User: An arginine followed by three threonines marks one strand of this site, on a bacterial AsnC/Lrp ligand binding domain-containing transcription regulator. The binder is an antibody Fv.

Target: MATRAYILIEAAVGKAKPVAEGVANMTFPNARVVSVDAVTGPYDAIALLEGDDLDRVGTAITDGIQQVDGVQRTTTCLVVKLG

Starting design: VH: EVQLVESGGGLVQPGGSLRLSCAASGFTISNSYMNWVRQAPGKGLEWVGEIKNKEKSYTTHYAESVKGRFTISRDDSKNSLYLQMNSLKTEDTAVYYCARILSLEIGDEIIKLGLEPWGQGTTVTVSS VL: DIVMTQTPLSLSVTPGQPASISCKSSQSLLGSFGFTNLNWVLQKPGQSPQRLIYEASHRFSGVPDRFSGSGSGTDFTLKISRVEAEDVGVYYCMQNVGLITFGQGTKLEIK

Predicted structure:
């Protein structure tokens, strides 16, 4: 089963574009970046991740996205199935 | 290749002090809650304490057995975690591990996926 | 503090046979978002602890299929479908609903 999550990214001043580009180019063994966009508002970029489970999504965030130069903080919104 | 390496263990007399270090590589600790766990010879794992990240004001919590004697600190710029141990007792003899909580922050809440990675441990012996 | 109680404390298993370890918590481990805050950890002889299972039943990446976890609320089980020599060690259940606590550990040996 796939786990999907939106990652709300706070970036250093002036870093939103290079952060979004850096995240977009990342690859992971058991997770992938579905999309990433630089945005306006309280966050600087939003990425959509898909992985096999929470472990793989969590690892992609912690050891991947959070390590991209310019990323200062991330907040995760897990996609839920209603029904 | 995320890694944690502890150092600073050794032999100390009861009532003495010792400071342990934990150096992280392959990831930055700045967004993570960090923990110390110990294991007395021939015994099971015992949680020692935690320190939260900057967003949570580096708040610390301790096991009752060490409260008031041990202090956890971190230096995010050096990617390091520390354990200051004072008023040491013979029952503090153990291998000390540092470990990260793999987690997802969801608003003001956190989902904790478990301790990963673990360091290799450093041995503290409190003996006359 | 949440008390974690493991049974048995020691287990001797013929290679290729199944093994089962029970963990009971003094209170529910159900946390935010329906997440069950129960982990299984393995410590092989002479090694640091290593991750096995999170959320009671989900294997960490790299953990063999022969390991499975089950349970909810206060009662949890770790099963090894076919024990191999490399599985020897001490198995701990762990909770992190509040401050971390571990079970006493279950030593698995090959006979």
């Amino acid at each position: 089963m796939a786990t999907r999550a939106y990652i709300l990214i706070e970036a250093a001043v002036g870093k939103a574009k290079p952060v979004a580009e850096g995240v977009a180019n990342m690859t992971f063994p058991n997770a992938r970046v579905v999309s990433v966009d630089a945005v306006t508002g309280p966050y600087d970029a939003i990425a959509l991740l898909e992985g096999d489970d929470l472990d793989r999504v969590g690892t992609a965030i912690t050891d991947g996205i959070q390590q991209v130069d310019g990323v200062q903080r991330t907040t995760t919104c897990l996609v839920v199935k209603l029904g | 290749e995320v890694q944690l390496v502890e150092s600073g263990g050794g032999l100390v007399q009861p009532g003495g002090s010792l400071r342990l270090s934990c150096a992280a590589s392959g990831f930055t600790i700045s967004n993570s809650y960090m923990n110390w766990v110990r294991q007395a010879p021939g015994k099971g794992l015992e949680w020692v304490g935690e320190i939260k990240n900057k967003e949570k004001s580096y708040t610390t919590h301790y096991a009752e057995s060490v409260k008031g004697r041990f202090t956890i600190s971190r230096d995010d710029s050096k990617n390091s975690l520390y354990l200051q141990m004072n008023s040491l007792k013979t029952e503090d003899t153990a291998v000390y591990y540092c470990a990260r909580i793999l987690s997802l922050e969801i608003g003001d809440e956190i989902i904790k996926l478990g301790l990963e990675p673990w360091g290799q441990g450093t041995t503290v012996t409190v003996s006359s | 503090d949440i008390v974690m109680t493991q049974t048995p404390l020691s287990l001797s298993v013929t290679p290729g046979q199944p093994a089962s370890i029970s963990c009971k918590s003094s209170q529910s481990l159900l946390g935010s978002f329906g997440f069950t805050n129960l982990n299984w950890v393995l410590q092989k002889p002479g090694q640091s602890p290593q991750r096995l299972i999170y959320e009671a039943s989900h294997r960490f990446s790299g953990v063999p299929d022969r390991f499975s976890g089950s349970g909810s609320g206060t009662d949890f089980t770790l099963k090894i479908s076919r024990v191999e020599a490399e599985d020897v060690g001490v198995y701990y259940c762990m909770q992190n609903v509040g401050l971390i606590t571990f079970g006493q550990g279950t030593k698995l040996e090959i006979k």

How should I read the swaps?

Expert: Every structure and binding effect here is computed, not measured. H: and L: mark the antibody's heavy and light chains, and target residues have no prefix. Numbering runs sequentially along each chain. Each variant is built on the running best, initially the starting design.

User: Does L to S at position H:104, in CDR-H3, compromise recognition of the target?

Expert: The starting design has no reliable placement on the target, so its contacts are unknown. Yes, predicted recognition is compromised. The serine variant also fails to settle, leaving no contacts to explain the drop.

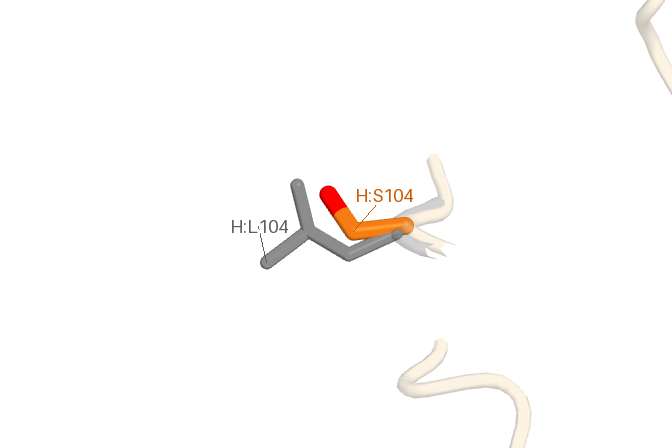
L to S at position H:104, with the old binder overlaid on the new pose, the old side chain gray, the new one orange, and no target residue (otherwise blue) near enough to draw. Dashes in these pictures mark polar contacts in a single prediction; the text follows the consensus of the predictions, so the two can differ.

User: Does L to Q at position H:104 improve binding, or is it a liability?

Expert: Against the same unplaced leucine, it's a predicted liability, and the pose stays uncertain. Both polar replacements fare worse, which suggests a preference for a hydrophobic side chain.

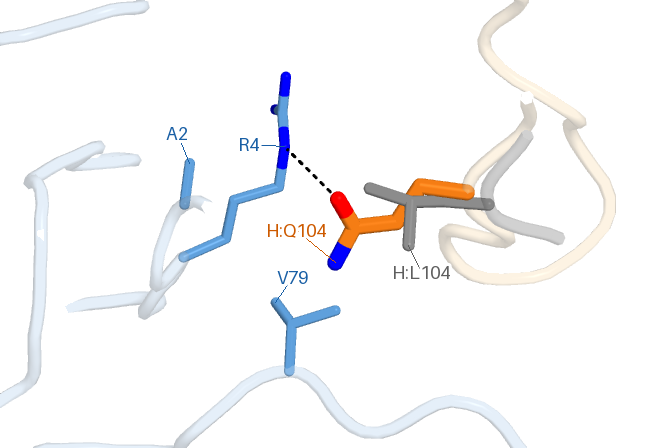
L to Q at position H:104 near A2, R4 and V79, with the old binder overlaid on the new pose.

User: State whether I to Y at position H:106, also in CDR-H3, is favourable or unfavourable for binding.

Expert: The isoleucine has no known partners yet. Unfavourable, by prediction. The ring may be too bulky, but without a dependable pose that is a guess.

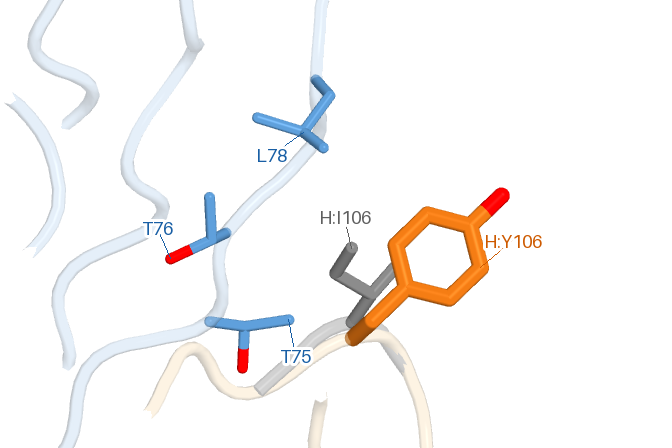
I to Y at position H:106, with T75, T76 and L78.

User: Where does the variant with N to D at position H:31 land relative to the running best?

Expert: This CDR-H1 asparagine's contacts are likewise unknown. The variant is predicted to land below it. Aspartate adds negative charge at similar size, but no trustworthy structure shows why that matters.

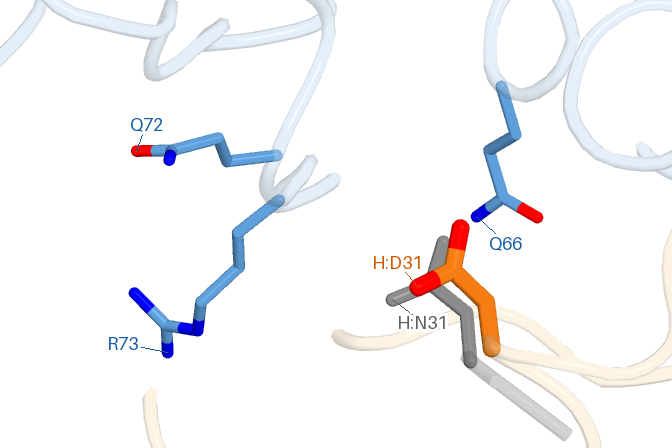
N to D at position H:31, with Q66, Q72 and R73.

User: Does I to S at position H:106 compromise recognition?

Expert: The isoleucine is still unplaced. No, predicted recognition is about the same. Serine hydrogen-bonds to the T76 backbone, yet this brings no clear advantage, and the starting design stays.

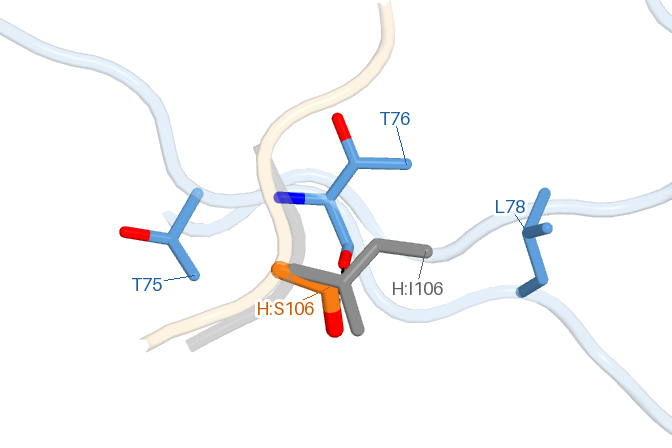
I to S at position H:106, with T75, T76 and L78.

User: Does E to R at position H:55, in CDR-H2, improve binding, or is it a liability?

Expert: The glutamate has no assignable contacts. The swap improves predicted binding and gives a new running best. The antibody now settles, with H:R55 lying against R73. Two nearby positive charges don't readily explain a gain, though arginines can stack their flat guanidinium groups, which may offset the repulsion.

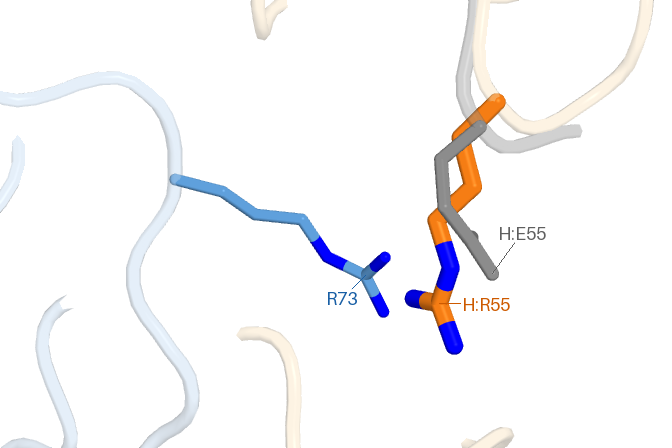
E to R at position H:55, with R73.

User: State whether I to T at position H:106 with G to D at position H:107 is favourable or unfavourable.

Expert: H:I106 now rests against L78, and H:G107 grazes T75. Neither; the pair looks neutral in the prediction and isn't kept. Threonine only brushes T75 and T76, and aspartate brushes T75. Meanwhile, H:R55 gains hydrogen bonds to T75 and the T74 backbone, and H:L104 meets I61, perhaps compensating for the lost L78 contact.

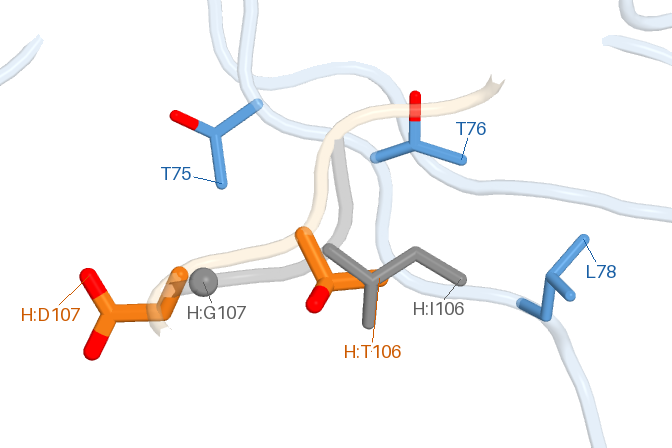
I to T at position H:106 and G to D at position H:107, with T75, T76 and L78.

User: Where does L to Y at position H:113 with F to I at position L:35 land?

Expert: Both original residues, in CDR-H3 and CDR-L1 respectively, press against the target's L54. The variant is predicted below the running best and loses its reliable pose. The hydrophobic fit around L54 may be disturbed, but either swap could be responsible.

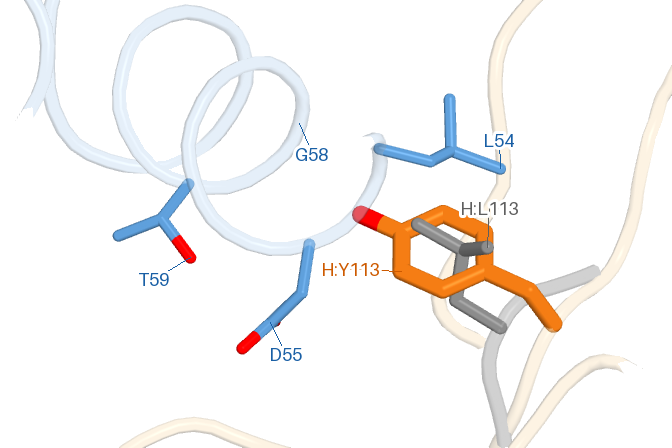
L to Y at position H:113, with L54, D55, G58 and T59.

User: Does L to F at position H:104 compromise recognition?

Expert: The leucine sits against G58 on the target's helix. No, predicted recognition is essentially unaffected, so leucine stays. Phenylalanine reaches L54, G58, I61 and T76. H:E105 gains a salt bridge with R73, and the backbones of H:E105 and H:G107 gain hydrogen bonds to T76 and T75 respectively. Another hydrophobic residue seems acceptable here, but more contacts need not mean a better design.

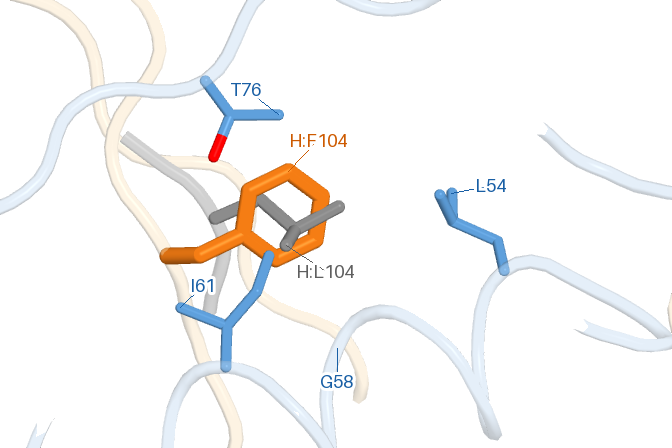
L to F at position H:104, with L54, G58, I61 and T76.

User: Does E to Q at position H:105 improve binding, or is it a liability?

Expert: This CDR-H3 glutamate hydrogen-bonds to T76, backbone to backbone. The swap improves computed binding and is carried forward. Glutamine keeps the same bond, so contacts don't explain the gain. Possibly a neutral amide is cheaper to withdraw from water than a carboxylate.

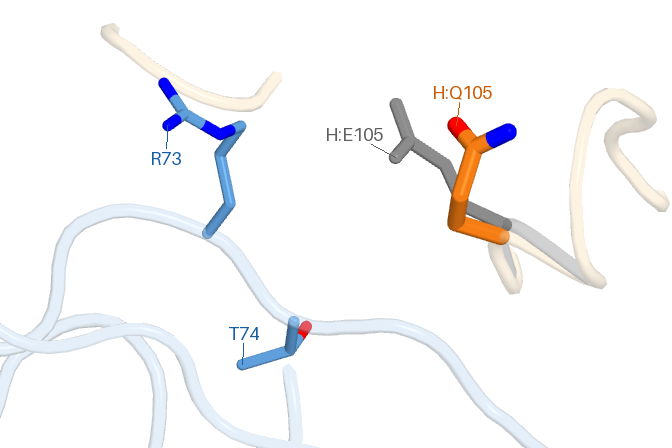
E to Q at position H:105, with R73 and T74.

User: State whether Y to R at position L:54 is favourable or unfavourable.

Expert: This framework tyrosine lies against the target's L54 and D55 and hydrogen-bonds to their backbone. Strongly unfavourable, by prediction, and no dependable pose remains. Arginine might seem suited to the nearby aspartates, but charge probably cannot replace the fit of the ring and its hydroxyl.

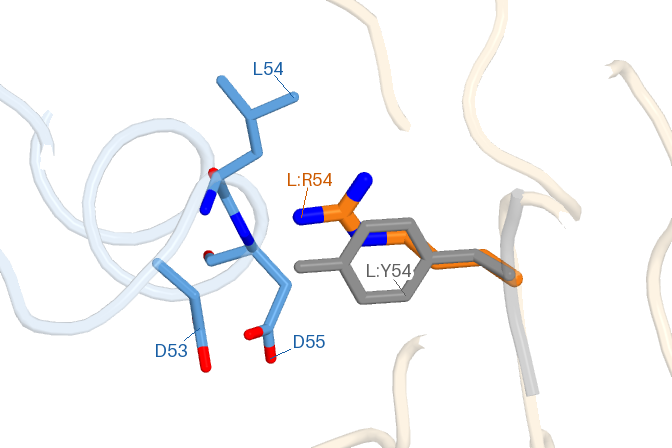
Y to R at position L:54 near D53, L54 and D55, with the variant overlaid on the earlier pose.

User: Where does I to V at position H:106 with F to Q at position L:60 land?

Expert: H:I106 touches T76 and L78, while L:F60, in CDR-L2, touches D55. The variant is predicted on par with the running best and isn't kept. Valine retains only L78, and glutamine finds no lasting partner. L:F33 picks up L78, L:Y54 shifts from L54 to D53, and H:T28 leaves Q67, so gains and losses may cancel.

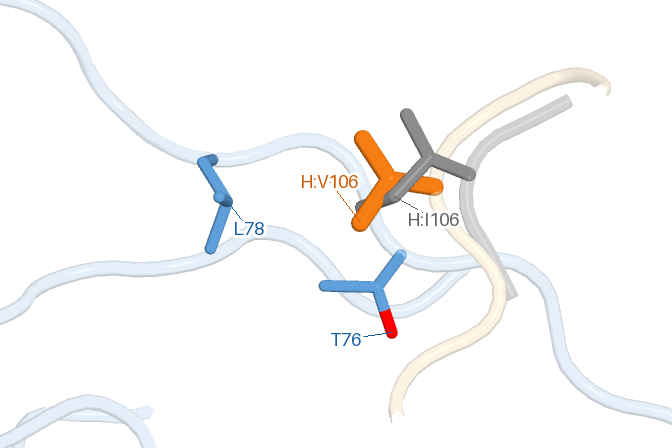
I to V at position H:106, with T76 and L78.

User: Does R to K at position H:55 compromise recognition?

Expert: In the running best, this arginine hydrogen-bonds to T75 and the T74 backbone. Yes, predicted recognition is compromised. Lysine holds no stable contact, H:T28 leaves Q67, and L:S61 loses its hydrogen bond to R56. Arginine's value probably lies in its branched set of hydrogen-bond donors more than in its charge.

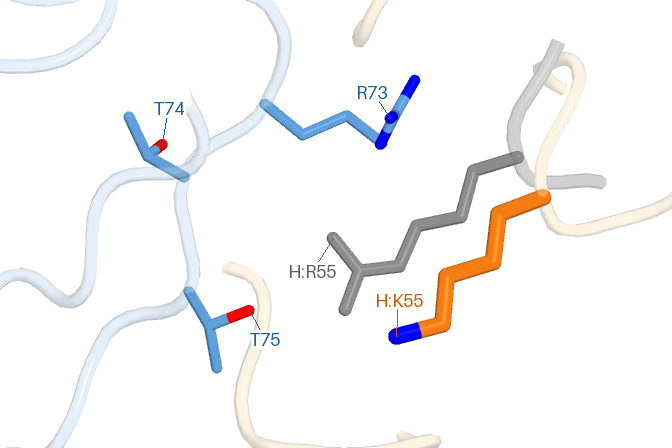
R to K at position H:55, with R73, T74 and T75.

User: Does S to R at position H:30 with N to Y at position L:37 improve binding, or is it a liability?

Expert: Neither original residue, in CDR-H1 and CDR-L1 respectively, consistently touches the target. The pair improves predicted binding, and both swaps are kept. H:R30 hydrogen-bonds to the V71 backbone, while L:Y37 has no regular partner. H:L102 gains contact with D55 and H:L104 with T76, although H:T28 loses Q67. Arginine's reach may help, or tyrosine may support the loops indirectly; their effects can't be separated.

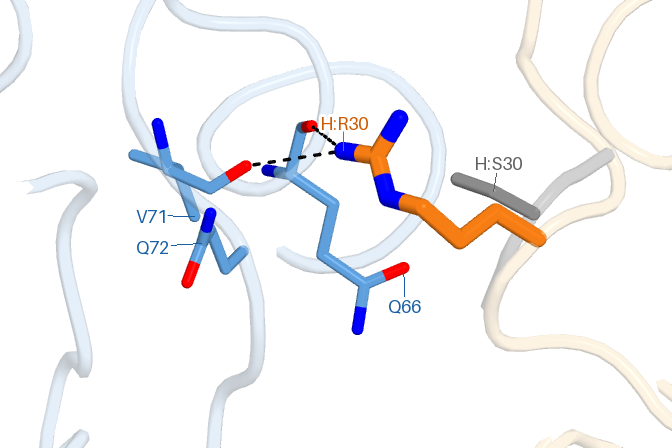
S to R at position H:30, with Q66, V71 and Q72.

User: State whether Q to E at position H:105 is favourable or unfavourable.

Expert: The glutamine's backbone pairs with that of T76. Unfavourable, as modelled, so glutamine stays. The pairing survives, but H:N31 loses its hydrogen bond to the Q72 backbone. This reversal supports the idea that a neutral side chain suits the position better than an acidic one.

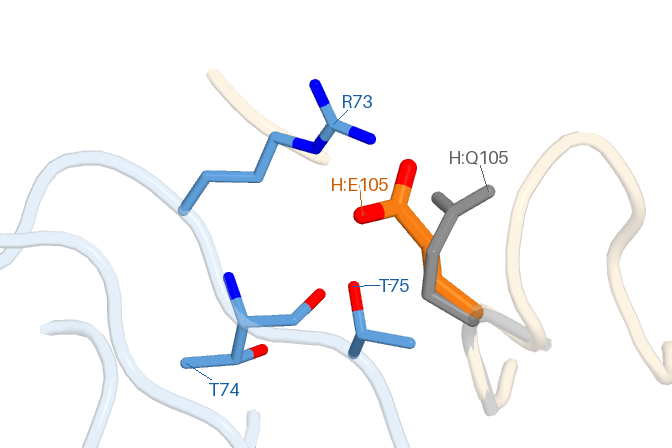
Q to E at position H:105, with R73, T74 and T75.

User: Where does S to T at position L:61 land?

Expert: This CDR-L2 serine hydrogen-bonds to D55 through its own backbone, and both touches and hydrogen-bonds to R56. The variant is predicted on par, so serine stays. Threonine trades the R56 hydrogen bond for another to D55, apparently an even exchange.

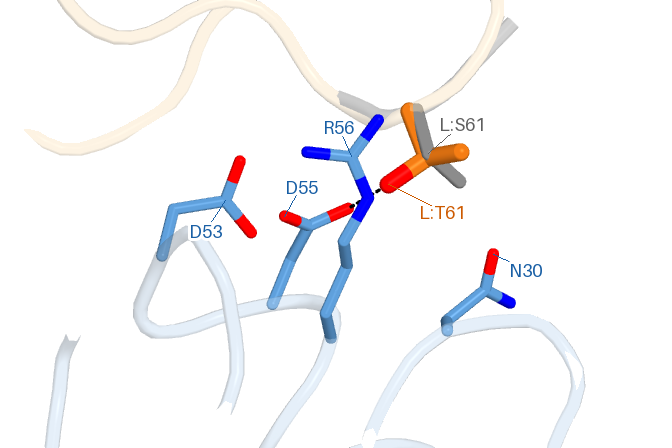
S to T at position L:61, with N30, D53, D55 and R56.

User: Does N to F at position H:31 compromise recognition?

Expert: The asparagine touches Q66 and hydrogen-bonds to the Q72 backbone. No, predicted recognition improves, and the swap is kept. Phenylalanine gives up that bond but spreads across Q66, V71 and Q72. Covering the valine and the glutamines' carbon stems probably outweighs the loss.

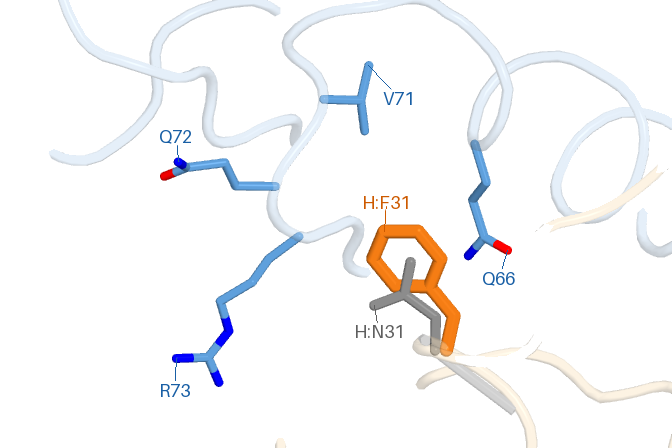
N to F at position H:31, with Q66, V71, Q72 and R73.

User: Which design is best overall?

Expert: The one carrying H:R30, H:F31, H:R55, H:Q105 and L:Y37. It is predicted to be far better than the start, with a confidently modelled interface.

Final design: VH: EVQLVESGGGLVQPGGSLRLSCAASGFTIRFSYMNWVRQAPGKGLEWVGEIKNKRKSYTTHYAESVKGRFTISRDDSKNSLYLQMNSLKTEDTAVYYCARILSLQIGDEIIKLGLEPWGQGTTVTVSS VL: DIVMTQTPLSLSVTPGQPASISCKSSQSLLGSFGFTYLNWVLQKPGQSPQRLIYEASHRFSGVPDRFSGSGSGTDFTLKISRVEAEDVGVYYCMQNVGLITFGQGTKLEIK

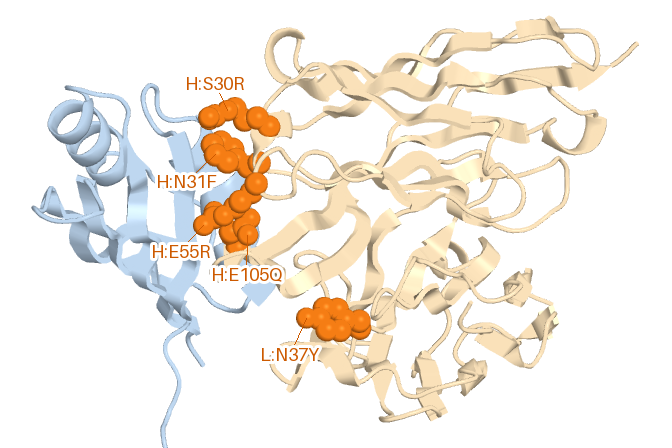
The whole final complex, with the target pale blue, the binder pale orange and the side chains that differ from the start as orange spheres.

User: What does this target want from a binder?

Expert: Along the strand, the predictions favour hydrogen bonds to the target's backbone: arginine at H:55 for T74, with a further bond to T75, and neutral glutamine at H:105, whose main chain pairs with T76. Around V71, they favour an aromatic ring at H:31 and arginine at H:30, the latter supported only together with L:Y37. H:104 suits leucine or phenylalanine, while H:106 tolerates smaller side chains.

On the helix, the modelled interface gathers H:L113, L:F35 and the tyrosine L:Y54 around the target's L54. H:L102 and L:F60 lie against D55, a small hydroxyl residue at L:61 meets D55 and R56, and H:R100, never varied, forms a salt bridge with D63.

The predictions argue against acidic residues at H:31, H:55 and H:105, lysine at H:55, serine or glutamine at H:104, tyrosine at H:106, and H:Y113 combined with L:I35. Above all, they argue against replacing L:Y54 with arginine.